Side-chain swaps in a nanobody against a DJ-1/PfpI/YhbO family protein

The starting design is a 124-residue nanobody (VHH) modelled against a bacterial deglycase/protease of the DJ-1/PfpI/YhbO family, possibly a single domain of that protein. All structures and outcomes described here come from model predictions, not experiments.

Target sequence: EKDLFVNTDARMQGLRAEDYDLLLVPGGTVNADTLRQDSEARRLVREFSDAGKTVAAICHGPWLLIDAGVARGKTLTSYSSVRIDLTNAGADWVDTRVKVCPANGWTLITSRNPGDLQAFNEAIGEALQAAT

Starting nanobody: QVQLQESGGGLVQAGGSLRLSCAASGRASSLDVMGWFRQAPGKEREFVAAVILIIDLTYYADSVKGRFTISRDNAKNTVFLQMNSLKPEDTAVYYCAGRSGLAVSPRSQKYYYWGKGTQVTVSS

Co-folded model of the target and the binder:
């Protein structure tokens, strides 16, 4: 259901990566398509990556990484239909329940679909623990 | 605007159990994270547990792992804190907290909405 994700557009303005531990980029085709076009979402992803902080993206969520210009050189996964987009953007796509990639000085956690949530959540939990 | 209301506090003997509830009303569907904090007299408010609602990820302070469980109802407007094996040092006012946004810091006190708190007293 495309209304599963809360609209946070008004709450994204002025957010600083330094105030948070992890950026969660949720899925949903419509949600992810909206996020990739949102200049504040792109800025926030770049700010987290520049700060060496963790970004976690699932399903279609990795589209935002492409538009933010941070997918190049990362090893990652996603919903299967996003594979070619990510490959064309210079990422190394793998078919796995979760991929944790530390390349380029920041950690990216990715998963394919909701069936992978257990593995996705375990990786996020570990990243949140390490940030303390 | 979101309002949070805790219930379920009370007096219990050490080793006992309590279940706290936090009902969210107003624009509750805007919440992405809900959590529990506690404050003992003369101490700073401290993180207890949180859940990232979209993905059902739960997170606990080390002091309560294995004893406390955070959960929620099917409507996702109410979260619970099941507190087992209670100790006198768990005595505190327990606050429910909520926030929205894609950036996550479940241990942080940067939650936007706070309940009034419910007293939990664990006697020896």
């Amino acid at each position: 259901e495309k209304d599963l994700f809360v609209n946070t557009d008004a709450r994204m303005q002025g957010l600083r990566a330094e105030d948070y531990d992890l950026l969660l980029v949720p899925g949903g085709t419509v949600n992810a398509d909206t996020l990739r076009q949102d200049s504040e979402a792109r800025r926030l992803v770049r700010e987290f990556s520049d700060a060496g902080k963790t970004v976690a993206a699932i399903c279609h969520g990795p589209w935002l990484l492409i538009d933010a210009g941070v997918a190049r050189g990362k090893t990652l996964t996603s919903y299967s239909s996003v594979r070619i987009d990510l490959t064309n953007a210079g990422a190394d796509w793998v078919d796995t329940r979760v991929k944790v990639c530390p390349a380029n000085g920041w950690t990216l956690i990715t998963s394919r679909n909701p069936g992978d949530l257990q593995a996705f959540n375990e990786a996020i939990g570990e990243a949140l623990q390490a940030a303390t | 605007q979101v309002q949070l209301q805790e219930s379920g506090g009370g007096l219990v003997q050490a080793g006992g159990s309590l279940r706290l509830s936090c009902a969210a009303s107003g624009r509750a569907s805007s919440l992405d994270v809900m959590g529990w904090f506690r404050q003992a007299p003369g101490k700073e408010r401290e993180f207890v547990a949180a859940v990232i609602l979209i993905i059902d990820l739960t997170y606990y302070a080390d002091s309560v792992k294995g004893r406390f469980t955070i959960s929620r109802d099917n409507a996702k407007n109410t979260v619970f804190l099941q507190m087992n094996s209670l100790k006198p040092e768990d005595t505190a006012v327990y606050y429910c907290a909520g926030r929205s946004g894609l950036a996550v810091s479940p241990r942080s006190q940067k939650y936007y909405y706070w309940g009034k708190g419910t007293q939990v007293t664990v006697s020896s």

Residues are numbered sequentially along each chain, not by an antibody scheme. The nanobody sits on the target through two loops. In CDR3, Leu102 and Val104 form backbone hydrogen bonds with the target strand running from Asp21 to Leu24, while Ala103 lies against target Tyr20 and Phe48. Nanobody Ser105 hydrogen-bonds to target Asp21, and Lys110 makes a salt bridge with target Asp19. In CDR2, Ile55, Leu57 and Tyr59 rest along a target helix bearing Leu117, Asn121, Ile124 and Leu128.

Each candidate carries two nanobody swaps and is compared with the parent sequence, meaning the best design up to that point.

1. Leu102 to Ile and Ser105 to Asn, both in CDR3, are predicted to be deleterious. Ile102 keeps the backbone bond to target Leu24 and reaches Leu23, but gives up leucine's contacts with target Pro26 and Leu35. Asn105 lies against target Asp21 without serine's hydrogen bond. The pose shifts, and new contacts, including a bond from nanobody Arg99 to target Tyr20, apparently fail to compensate.

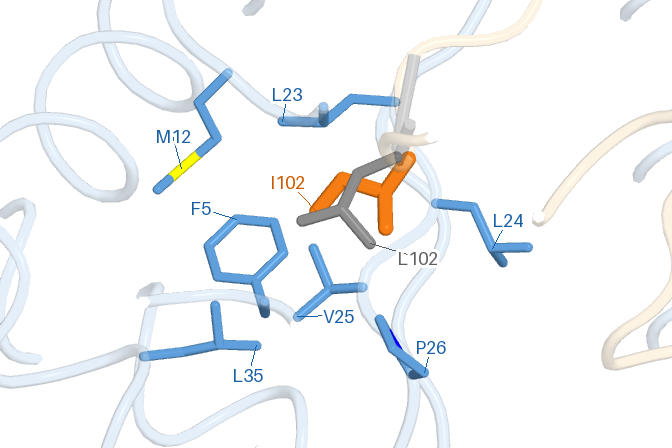
Leu102 to Ile near target Leu23, Leu24, Pro26 and Leu35, with the old side chain gray, the new one orange and target residues blue. Here and below, any dashes link polar atoms that lie close in one sampled model; a bond that most other predictions lack is treated as absent in the text.

2. With Leu102 to Ser and Lys110 to His in CDR3, computed binding goes down sharply. The model cannot place this nanobody reliably. Serine is too small and polar to reproduce leucine's hydrophobic contacts, and histidine, shorter than lysine and mostly uncharged, is a poor partner for target Asp19. Either loss could be responsible.

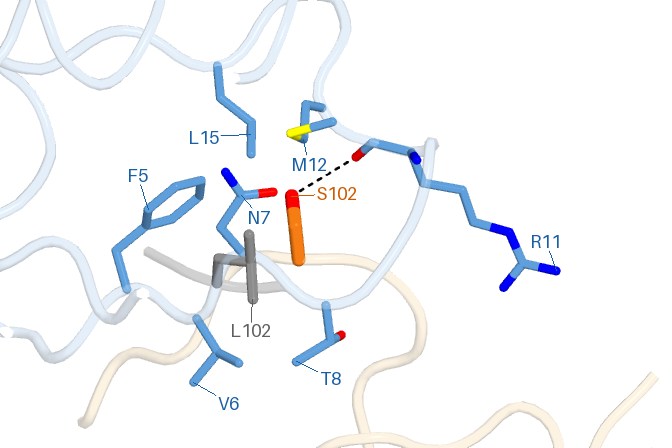
Leu102 to Ser, with target Phe5, Val6, Arg11 and Met12.

3. Tyr59 to Ala in CDR2 and Leu102 to Pro in CDR3 are predicted to destabilize the complex severely. No dependable binding mode emerges. Alanine removes the ring that covers target Leu128. Proline lacks an amide hydrogen and restricts the backbone, so it may disrupt the pairing with target Leu24.

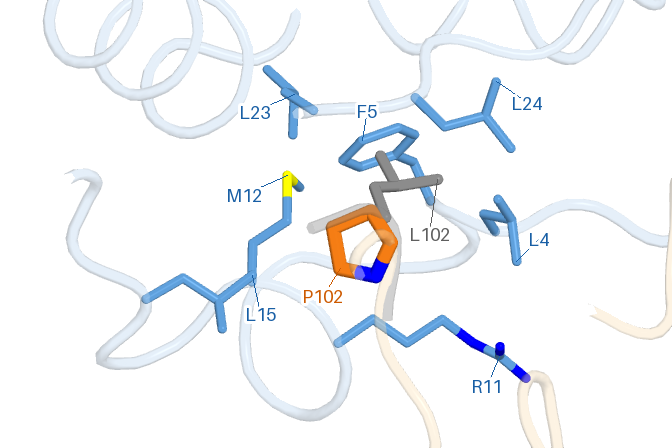
Leu102 to Pro, with target Met12, Leu23 and Leu24.

4. For Leu31 to Ile in CDR1 and Ile52 to Asn in CDR2, the predicted effect is strongly negative. The nanobody's placement becomes uncertain, although in the parent sequence Leu31 has no persistent target contact and Ile52 only grazes target Leu24. The contacts do not explain this, but these residues may support the binding loops.

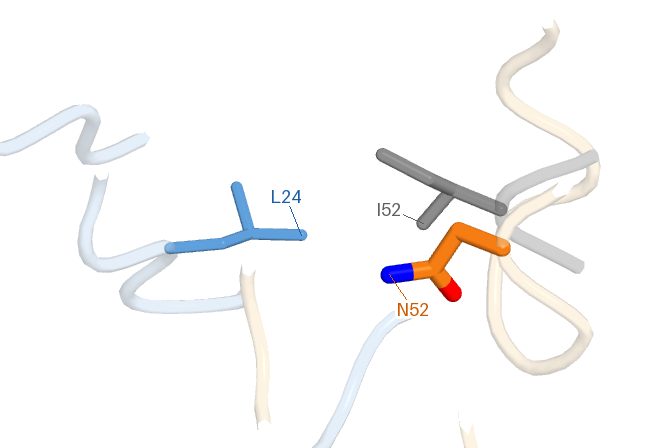
Ile52 to Asn beside target Leu24.

5. Leu102 to Gly and Val104 to Leu, both in CDR3, lower computed binding. The nanobody adopts a different pose, in which these positions no longer pair with the Asp21 to Leu24 strand of the target. Leu104 instead bonds to the backbone of target Leu4 and packs against it, while Gly102 merely brushes target Leu4, Phe5 and Val6. Losing the leucine at 102 may leave the loop without an anchor.

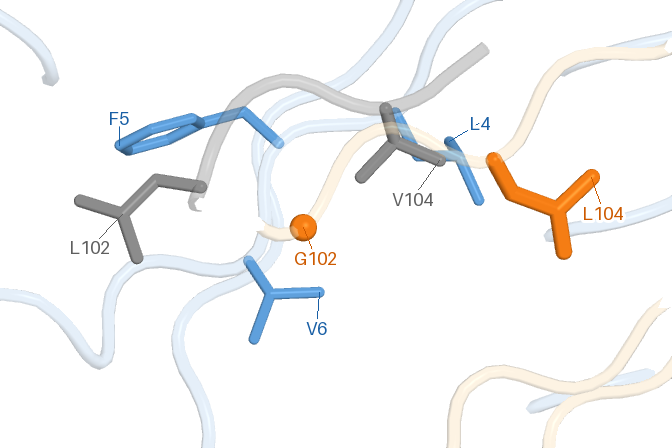
Leu102 to Gly and Val104 to Leu near target Leu4, Phe5 and Val6, with the old binder laid onto the new pose.

6. Leu102 to Gly and Val104 to Gly in CDR3 are predicted to be highly deleterious. This time no convincing pose is found. The candidate differs from the previous one only at 104, so a side chain there seems to matter even though valine's contacts are backbone bonds. Glycine can make those bonds, but its flexibility probably makes an ordered strand costlier to form.

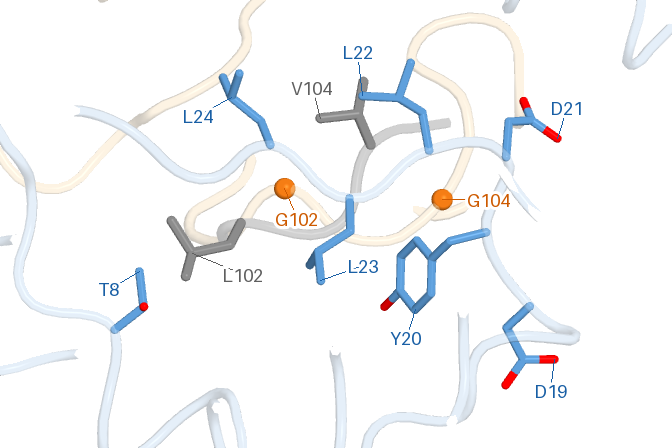
Leu102 to Gly and Val104 to Gly, laid onto the earlier design's pose beside target Asp21 to Leu24.

7. Computed binding falls steeply with Ala103 to Ile and Pro106 to Tyr in CDR3. The model settles on no clear arrangement. Isoleucine may crowd the space that alanine occupies against target Tyr20 and Phe48. Tyrosine replaces a rigid residue that touches target Leu128 and could also help shape the loop.

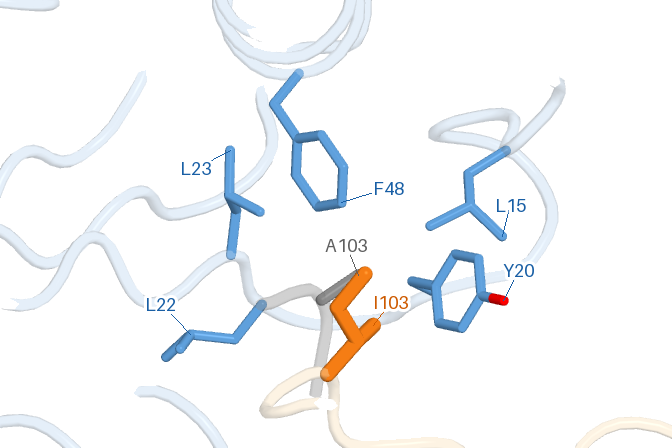
Ala103 to Ile, with target Tyr20, Leu22, Leu23 and Phe48.

8. Leu57 to His in CDR2 and Val104 to Thr in CDR3 have a large negative predicted effect. The complex can no longer be modelled with confidence. Histidine brings a polar ring to the spot where leucine meets target Asn121 and Ile124, and threonine keeps valine's shape but adds a hydroxyl. Reduced hydrophobicity at either site is a plausible cause.

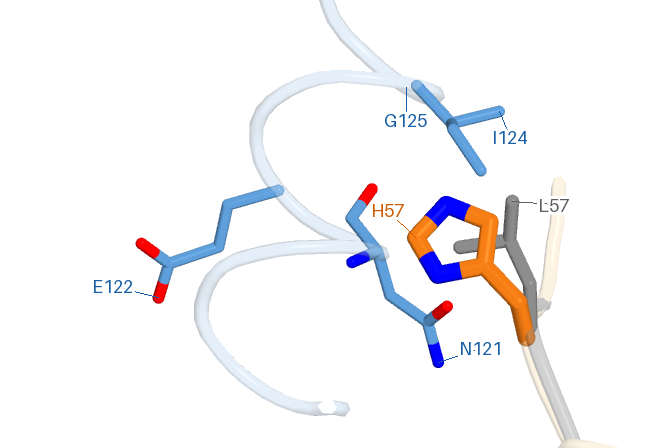
Leu57 to His, laid onto the earlier design's pose near target Asn121 and Ile124.

9. Gly101 to Ile and Tyr112 to Trp, both in CDR3, are predicted to destabilize the complex greatly. The pose is left unresolved, and the old contacts offer little explanation: Gly101 has no lasting ones, and Tyr112 only skims target Leu15 and Tyr20. Added bulk or the loss of glycine's backbone freedom might distort the loop.

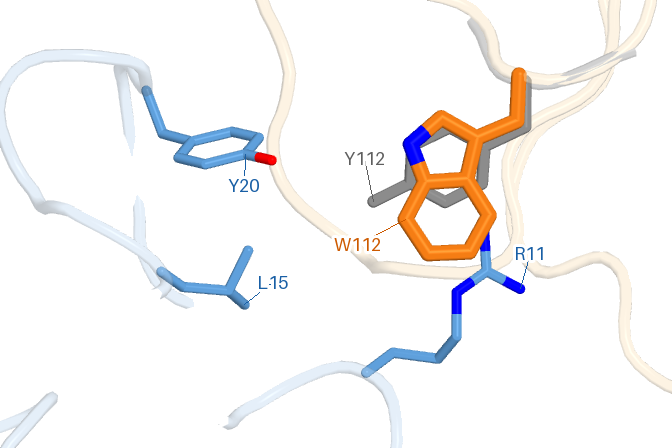
Tyr112 to Trp, laid onto the earlier design's pose near target Arg11, Leu15 and Tyr20.

10. With Ser30 to Val in CDR1 and Leu57 to Ile in CDR2, computed binding goes far down. No trustworthy pose results. Ser30 does not consistently touch the target, whereas Leu57 lies on target Asn121 and Ile124. Isoleucine is just as hydrophobic but branches nearer the backbone, so shape may matter here, although an indirect effect of Val30 cannot be excluded.

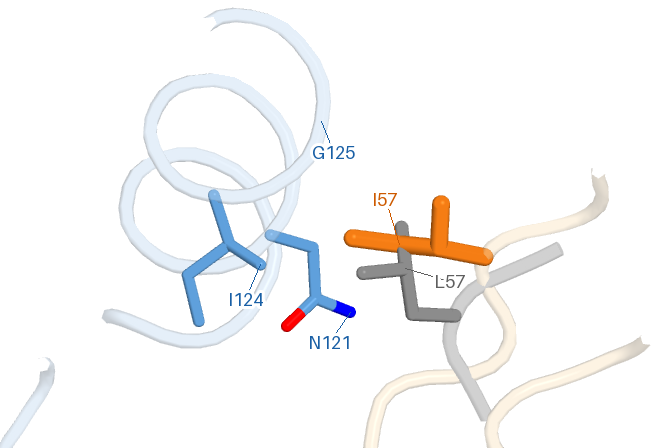
Leu57 to Ile, with target Asn121, Ile124 and Gly125.

11. Tyr59 to Phe in CDR2 and Val104 to Trp in CDR3 are predicted to be strongly beneficial. Phe59 still covers target Leu128, and Trp104 keeps the backbone bonds to target Asp21 and Leu22. The pose shifts, bringing nanobody Asp32 against target Arg11 and Ser105 closer around target Asp21. The large indole may help seat the loop, but the nearly unchanged contacts of the swapped residues do not establish which causes the gain. This candidate becomes the parent sequence.

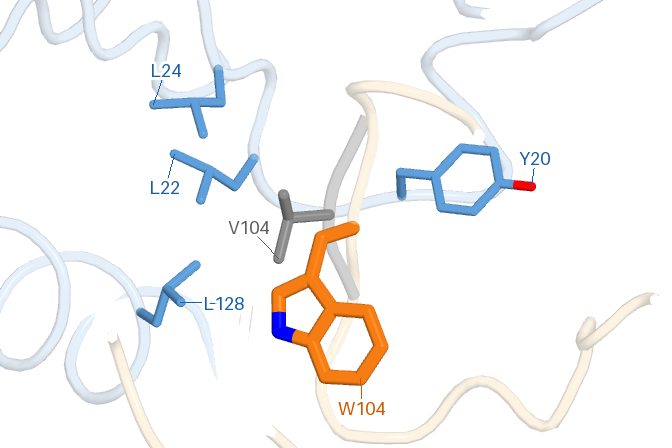
Val104 to Trp, with target Tyr20, Leu22, Leu24 and Leu128.

12. The predicted effect of Ser100 to Arg and Leu102 to Val in CDR3 is negative. In the current parent sequence, Leu102 touches target Val6, Met12 and Pro26 and bonds to the backbones of target Arg11 and Leu24. The shorter valine loses Val6, Pro26 and the Arg11 bond. Arg100 reaches target Asp9, where serine only grazed target Arg11. Despite some other new contacts, nanobody Ala103 leaves target Phe48 and Ser105 releases target Asp21, suggesting a less well seated loop.

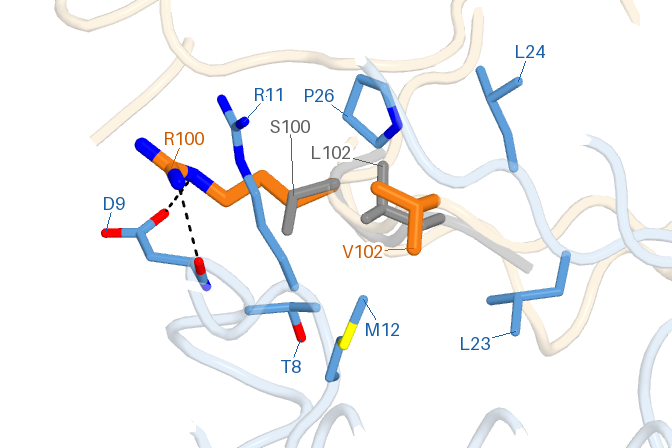
Ser100 to Arg and Leu102 to Val, with target Asp9, Arg11, Met12, Leu24 and Pro26.

13. Arg99 to Leu and Leu102 to Met in CDR3 are predicted to destabilize the complex. Leu99 lacks even arginine's light touch on target Tyr20. Met102 retains target Met12 and the Leu24 bond, but exchanges target Val6 and Pro26 for Leu23 and Val25 and loses the Arg11 bond. Nanobody Asp32 also leaves target Arg11. Hydrophobicity alone therefore may not suffice at 102.

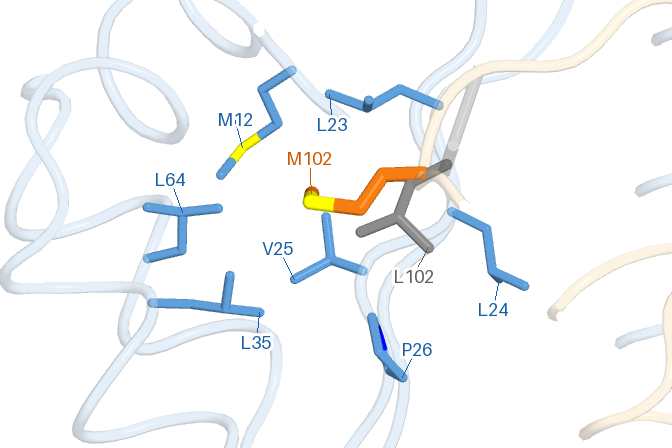
Leu102 to Met, with target Met12, Leu23, Val25 and Pro26.

14. With Phe59 to Tyr in CDR2 and Ser100 to Gln in CDR3, computed binding goes up. The restored tyrosine covers target Leu128 as phenylalanine does, while Gln100 makes no stable target contact. Nanobody Arg99 gains a hydrogen bond to target Tyr20, and Leu102 trades packing against target Met12 for Arg11, so the benefit may be indirect. The result also suggests that the earlier gain does not depend on Phe59. Both swaps are carried forward.

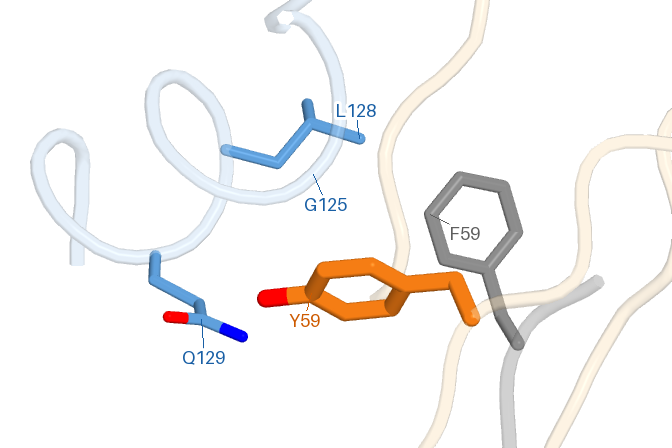
Phe59 to Tyr, with target Gly125, Leu128 and Gln129.

15. Ile54 to Asp in CDR2 and Tyr111 to Gly in CDR3 are predicted to stabilize the complex. Isoleucine's packing against target Pro26 gives way to faint contact with target Pro26 and Arg11, whose positive charge may suit aspartate. Neither residue at 111 holds a target contact, and nanobody Leu102 regains target Met12. These small changes do not clearly explain the gain. Both swaps enter the parent sequence.

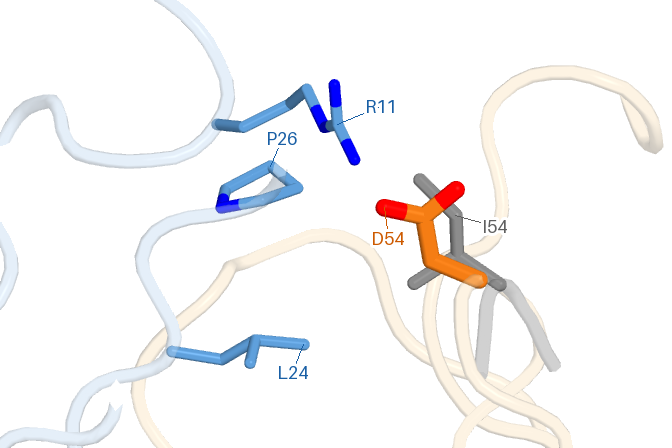
Ile54 to Asp, with target Arg11, Leu24 and Pro26.

16. Ile55 to Gln and Leu57 to Gln, both in CDR2, are predicted to be severely deleterious. The model finds no reliable docking position. In the parent sequence, Ile55 nestles against target Leu24, Leu117 and Phe120, and Leu57 against target Asn121 and Ile124. Burying two polar amides on this mostly hydrophobic patch would probably cost hydration with little in return.

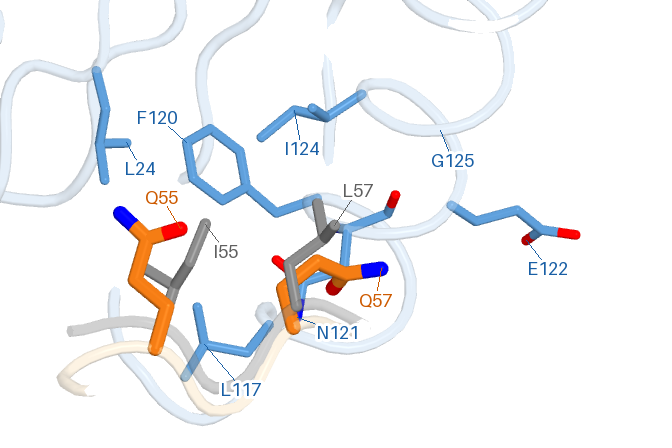
Ile55 to Gln and Leu57 to Gln, laid onto the earlier design's pose near target Leu24, Leu117, Phe120, Asn121 and Ile124.

17. For Ala103 to Ser and Ser105 to Thr in CDR3, computed binding drops markedly. Small as the swaps are, the pose becomes uncertain. Serine introduces a hydroxyl beside the rings of target Tyr20 and Phe48, and threonine's extra methyl group may disturb the hydrogen bond to target Asp21. Their contributions cannot be separated.

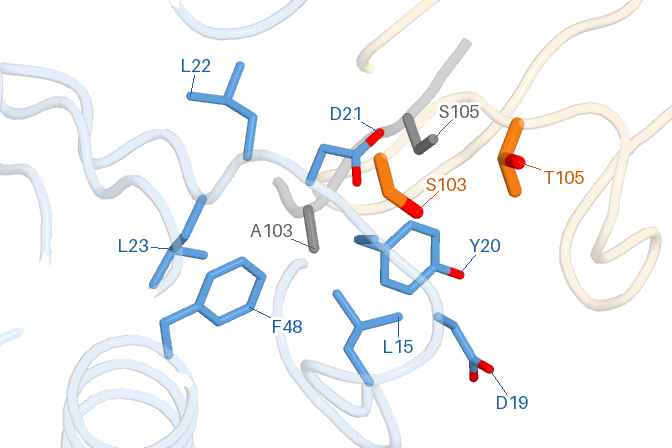
Ala103 to Ser and Ser105 to Thr, laid onto the earlier design's pose near target Tyr20, Asp21 and Phe48.

Candidate 15 is the best design overall, with a confidently modelled interface and predicted binding far better than at the start. It retains Ile54 to Asp, Ser100 to Gln, Val104 to Trp and Tyr111 to Gly.

Final nanobody: QVQLQESGGGLVQAGGSLRLSCAASGRASSLDVMGWFRQAPGKEREFVAAVILDIDLTYYADSVKGRFTISRDNAKNTVFLQMNSLKPEDTAVYYCAGRQGLAWSPRSQKGYYWGKGTQVTVSS

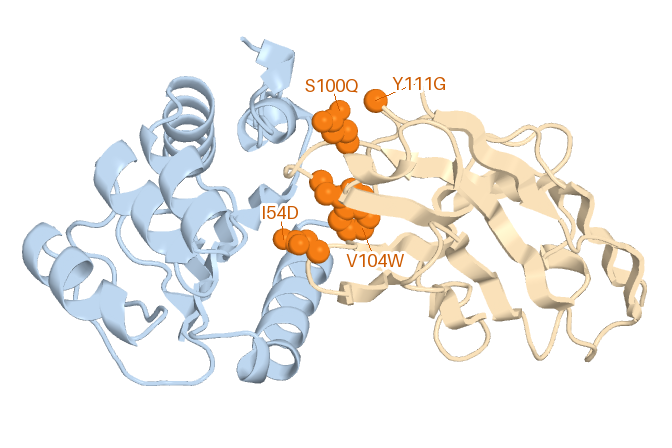
The whole final complex, with the target pale blue, the binder pale orange and side chains that differ from the start as orange spheres.

For this target, the predictions favor a CDR3 that pairs with the Asp21 to Leu24 strand. The preferred nanobody residues are leucine at 102, against target Arg11, Met12 and Pro26; a small, nonpolar alanine at 103, against target Tyr20 and Phe48; tryptophan at 104, which reaches target Leu128 in the final model; and serine at 105, bonded to target Asp21. In CDR2, they favor aliphatic Ile55 and Leu57 on the target helix and an aromatic ring at 59 over target Leu128, where tyrosine also bonds to target Gln129.

Polar contacts surround this core. Nanobody Asp32, Arg107 and Lys110 form salt bridges with target Arg11, Asp21 and Asp19, respectively, while nanobody Arg99 and Asp62 hydrogen-bond to target Tyr20 and Gln129.

Because swaps come in pairs, conclusions about single positions remain inferences. Still, the predictions argue against replacing Leu102, putting glycine or proline in the pairing segment, enlarging positions 103 or 105, and adding polarity at 55, 57 or 103. Even conservative swaps in or near the binding loops call for caution.